Engineer: Our target is a CHRD domain-containing protein from Cyclobacteriaceae, possibly just one domain of it.

Target sequence: MKKLAVLFLFGLLSFSCQEKEESRYTTNEVSYNLYQGSDFNYEGTVWVRELNGGDLEMTLRLEGPKSDEAYFFPAHLHFGAYDNVDAPIAFLLNPIDIRTLESVTQLGALSNGKQMSFEDFKNFDGHIKVHLADSGPEYQIILSVGNIGKNDNSRAAFNLENMTLCSPYY

Starting minibinder, 71 residues: SLSLPEQLEAISDKIMLALGEALLKEHGKLNDEDDLTIIDVIFKLPIIIHEIATKYGYTDEEIEAVRKAKQ

Where does the binder sit?

Analyst: Mostly on target loops, with its second helix against the target's F40, Y42, P65, Y71 and F73. All structures and binding changes here come from computation, not laboratory measurement.

Engineer: Binder K70, in the tail, rests on target P137. Is K70R affinity-enhancing, reducing or neutral?

Analyst: Enhancing, by prediction, so it becomes the running best. R70 finds no steady partner, while binder L30 gains contact with target F40. These contacts don't clearly explain the gain.

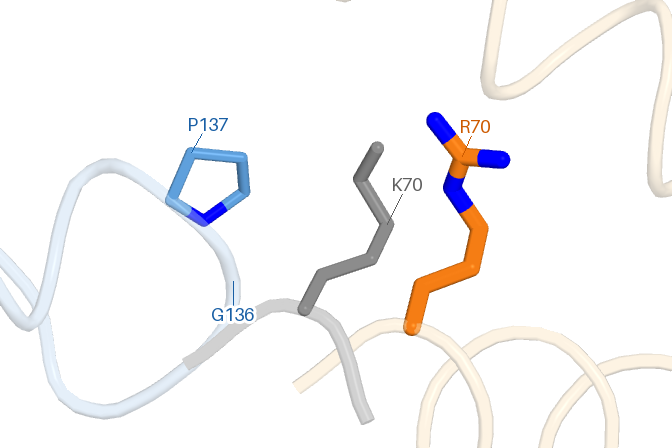
K70R near target G136 and P137, with the old side chain gray, the new one orange and target residues blue. These views use one predicted model apiece and draw its polar contacts as dashes; a bond that most other predictions lack is treated as absent in the text.

Engineer: Binder P46, in helix 2, has no steady target contact. Should P46R go into affinity maturation?

Analyst: Yes, it boosts predicted binding greatly and is carried forward. R46 forms a salt bridge with target D134, as do binder R67 and K68, and R67 hydrogen-bonds to target S135. Charge pairing probably helps, and removing proline may also steady the helix.

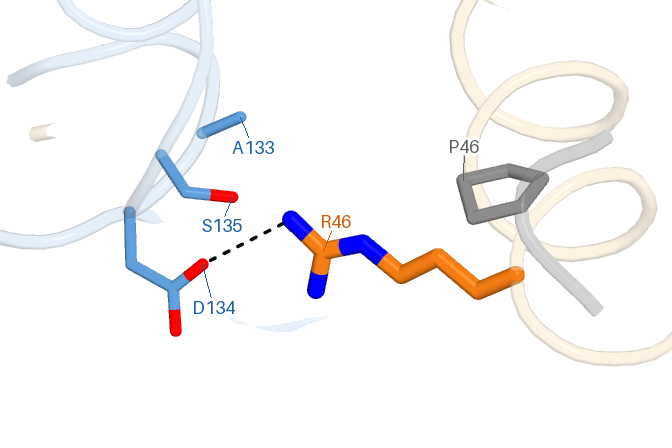
P46R beside target A133, D134 and S135.

Engineer: Binder M16, in helix 1, touches target E138, while I39, in helix 2, nestles among target Y42, Y71, F73, I98 and L132. Is M16R with I39F tolerated without loss of affinity?

Analyst: No, much predicted affinity is lost. R16 makes a salt bridge with E138, and F39 keeps those neighbours and adds target F40. Phenylalanine may be too bulky there, but neither replacement is tested alone.

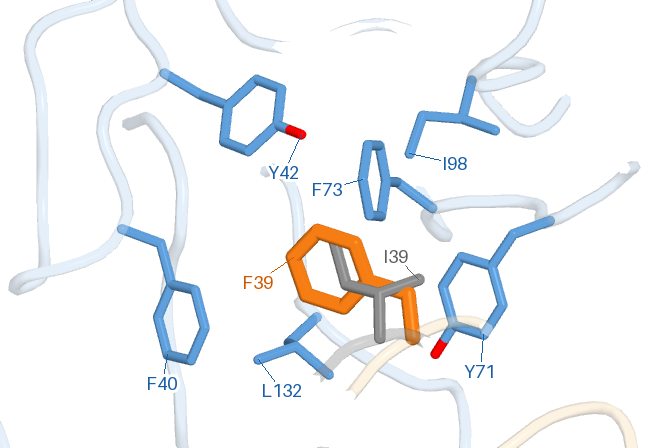
I39F among target F40, Y42, Y71, F73, I98 and L132.

Engineer: Binder E51, in helix 2, has no regular target partner. Is E51P a downgrade from the running best?

Analyst: No, a lateral move in the predictions, and not kept. P51 also lacks a partner. Binder R46 gains hydrogen bonds to target S135 while R67 and K68 lose their bridges to D134, changes that may offset each other.

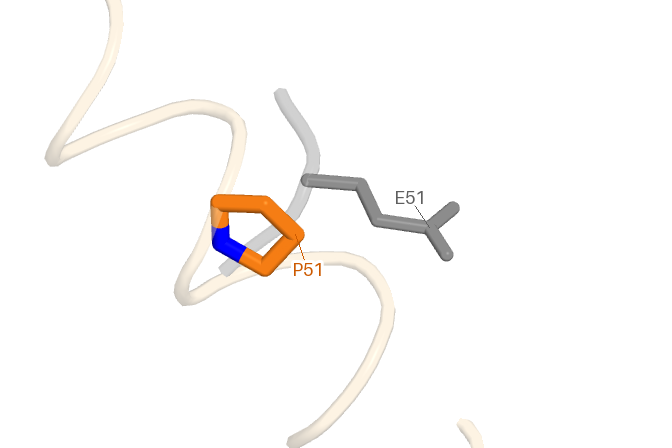
E51P, with no target residue close enough to draw.

Engineer: Binder loop residue N31 grazes target N41. Is binding diminished in the N31T variant?

Analyst: No, predicted binding is about level, so the running best stands. Threonine also only brushes N41, suggesting this side chain contributes little.

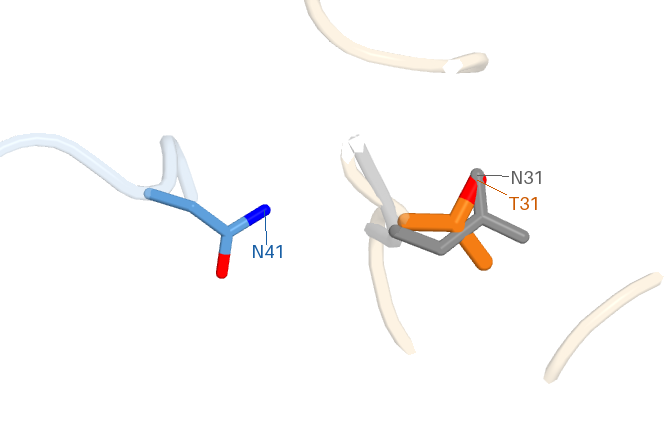
N31T beside target N41.

Engineer: In binder helix 2, D35 hydrogen-bonds to target N41 and touches F40 and P65, while L36 leans on target P65 and K66. True or false: D35L with L36Y would outperform the running best.

Analyst: False, it is expected to underperform badly, and it cannot be placed reliably on the target. Leucine cannot make aspartate's side-chain hydrogen bonds, and tyrosine may crowd its neighbours. Either could be responsible.

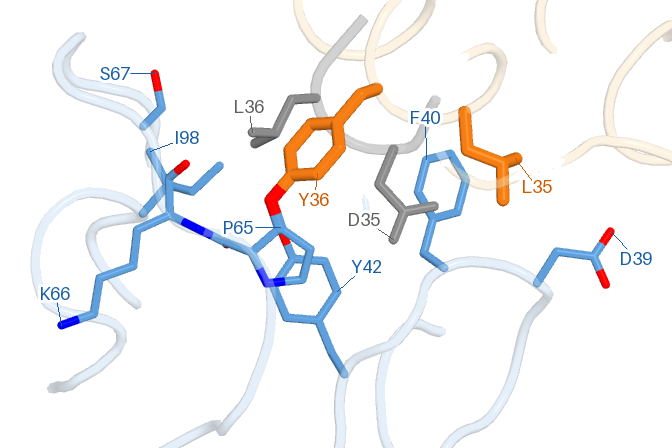
D35L and L36Y near target F40, Y42, P65 and K66.

Engineer: Binder D13, in helix 1, touches target P137 and lies near the similarly charged E138. How would you categorise D13R?

Analyst: Affinity-neutral as modelled, and not adopted. R13 still touches P137 and removes the like-charge pairing, but binder R67 and K68 lose their bridges to target D134, perhaps cancelling any benefit.

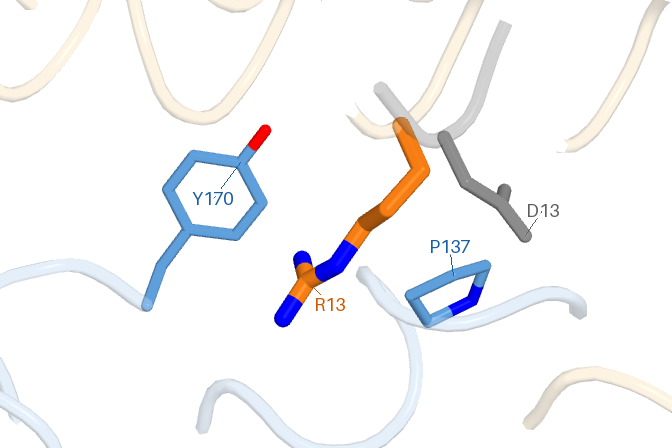
D13R near target P137 and Y170.

Engineer: Binder L17, in helix 1, skims target P168 and Y169. Does L17M belong in affinity maturation?

Analyst: It is optional, as predicted binding seems unaffected, and leucine stays. Methionine makes no lasting contact, so the position looks peripheral.

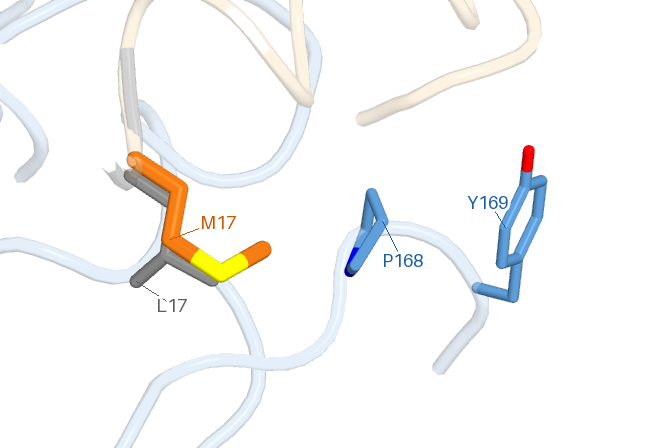
L17M near target P168 and Y169.

Engineer: The binder's terminal Q71 hydrogen-bonds to the backbone of target D134. Is Q71N tolerated?

Analyst: Yes, with computed affinity essentially unchanged, though it isn't kept. N71 bonds to the backbones of target D134 and G136 and touches S135 and Y139. Binder R70 loses its backbone bond to G136, so the trade may be even.

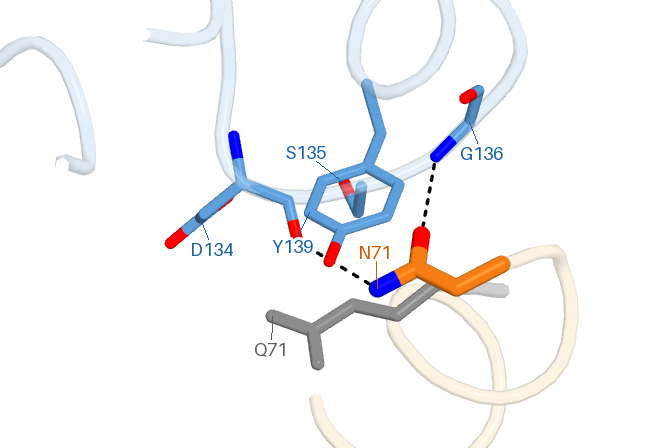
Q71N beside target D134, S135, G136 and Y139.

Engineer: Binder R70 now lies against target G136, their backbones hydrogen-bonded. Should we consider R70Y a downgrade?

Analyst: Yes, a large predicted downgrade, with no dependable bound arrangement. An aromatic ring may fit poorly against this loop, but there are no contacts to confirm that.

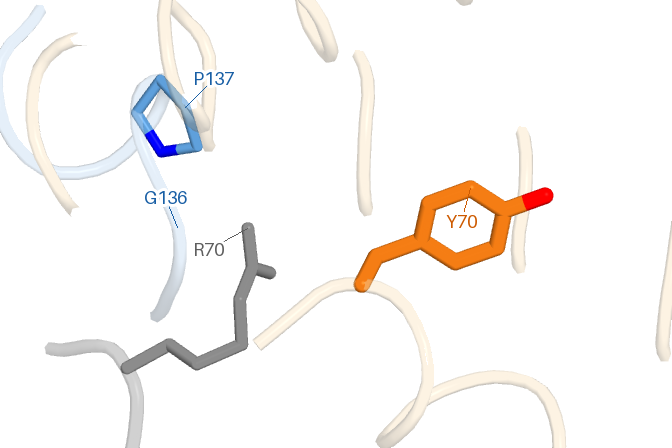
R70Y laid onto the earlier design's pose, near target G136 and P137.

Engineer: Binder R46 pairs with target D134, and R70 meets target G136. Does R46K with R70T diminish binding?

Analyst: Yes, sharply in the prediction, and the binder's placement becomes uncertain. Lysine keeps the charge but lacks arginine's reach and forked hydrogen-bonding group. That may matter, although threonine could equally be the cause.

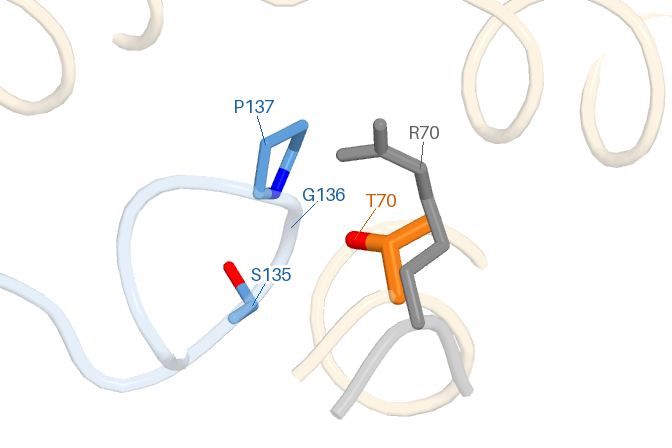
R70T laid onto the earlier design's pose, near target S135, G136 and P137.

Engineer: Binder D13 touches target P137, and R70 touches target G136. True or false: D13E with R70E would beat the running best.

Analyst: False, they are predicted to tie, so neither replacement is kept. E13 still meets P137, and E70 lies against G136 and P137. Position 70 apparently needn't be positive, at least alongside E13.

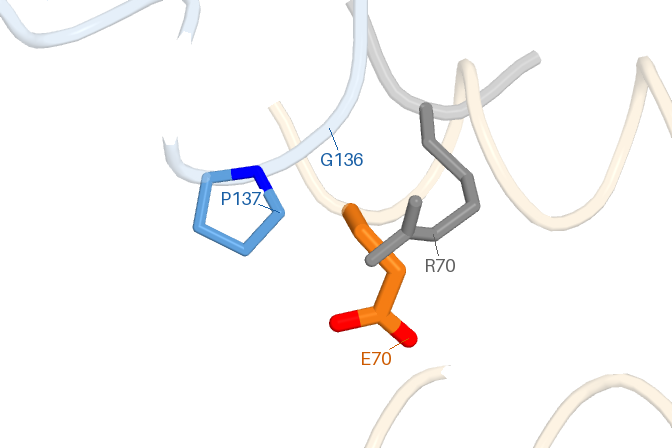
R70E beside target G136 and P137.

Engineer: Binder L24, in helix 1, just reaches target D39. Binder loop residue L30 rests on target D39 and F40, with a backbone hydrogen bond to N41. Which category fits L24R with L30D?

Analyst: Affinity-reducing, by prediction. R24 only brushes target Y169 and Y170, and D30 holds no steady contact. Aspartate plausibly suits neither the greasy F40 nor the negative D39, though two residues change together.

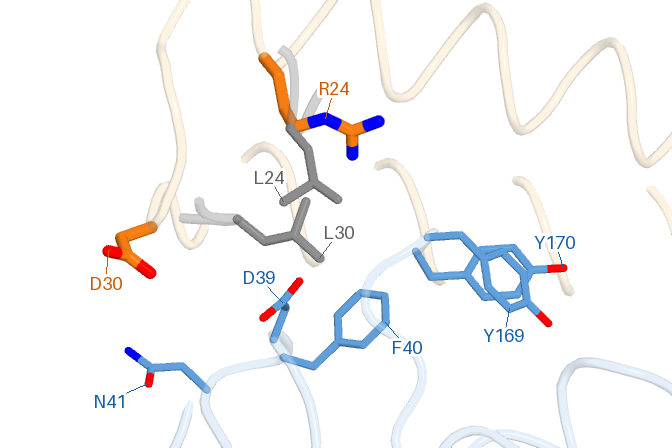
L30D and L24R with target D39, F40, N41, Y169 and Y170.

Engineer: Binder F43, in helix 2, sits against target Y71, and L24 grazes target D39. Should L24R with F43I go into affinity maturation?

Analyst: Yes, the pair improves predicted binding and becomes the running best. R24 forms a salt bridge with D39, and I43 keeps the Y71 contact. The bridge may help, but so may the smaller side chain at 43. It also points suspicion toward L30D in the previous variant.

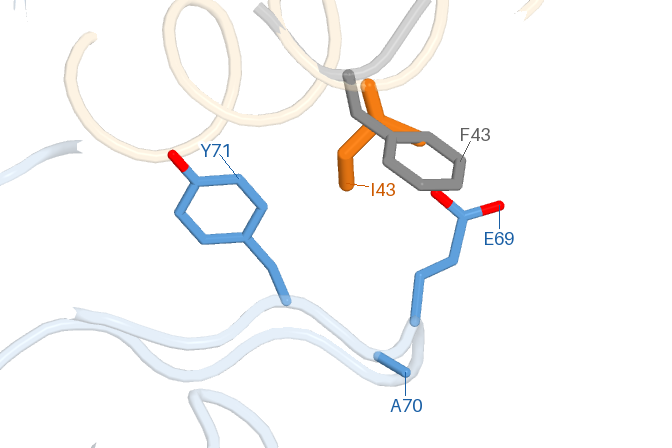
F43I near target E69, A70 and Y71.

Engineer: Binder L30 still touches target D39 and F40 and bonds to N41. Is L30I tolerated without loss?

Analyst: No, modelled affinity falls steeply. I30 keeps D39 and the backbone bond but loses F40. Branching closer to the backbone probably keeps isoleucine from reaching that ring.

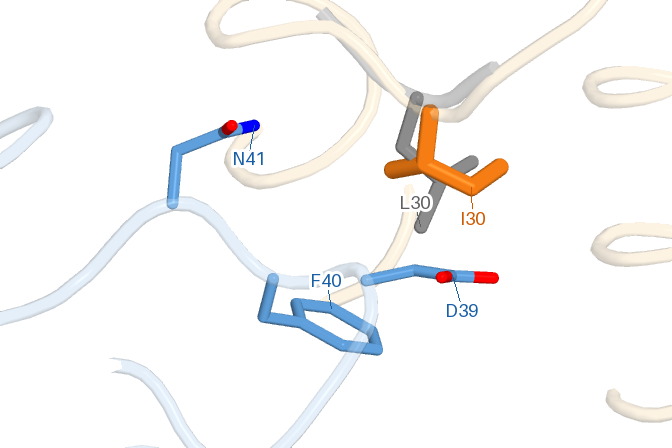
L30I beside target D39, F40 and N41.

Engineer: Which variant is best overall?

Analyst: The one carrying L24R, F43I, P46R and K70R. It is predicted to bind far better than the start, with a confidently modelled interface.

Its sequence: SLSLPEQLEAISDKIMLALGEALRKEHGKLNDEDDLTIIDVIIKLRIIIHEIATKYGYTDEEIEAVRKARQ

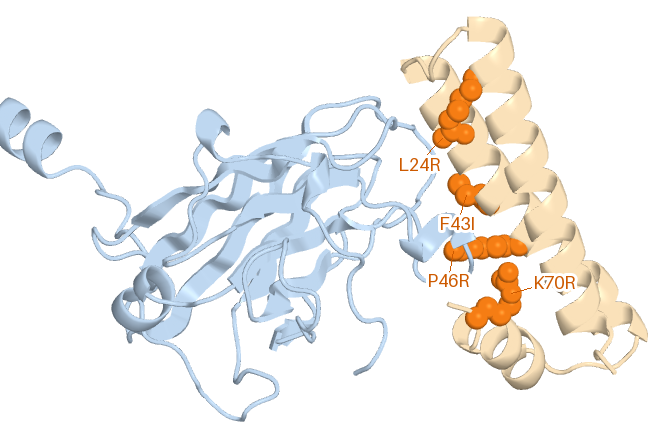
The whole final complex, target pale blue and binder pale orange, with side chains that differ from the start as orange spheres.

Engineer: What does this target want from a binder?

Analyst: The predictions favor an aliphatic centre: binder L30 and I38 on target F40, L36 on P65, and I39, I42 and I43 around Y71. Polar partners surround it, with binder D35 hydrogen-bonded to target N41, R46 and R67 paired with D134, and R24 with D39. Arginine at 46 has the strongest individual support, while binder positions 13, 17, 31, 51 and 71 tolerate the replacements tried.

They disfavor proline at 46, tyrosine at 70, and losing the F40 contact at 30. On evidence from paired replacements only, they also caution against aromatics at 36 or 39, leucine at 35, arginine at 16, and lysine at 46 with threonine at 70.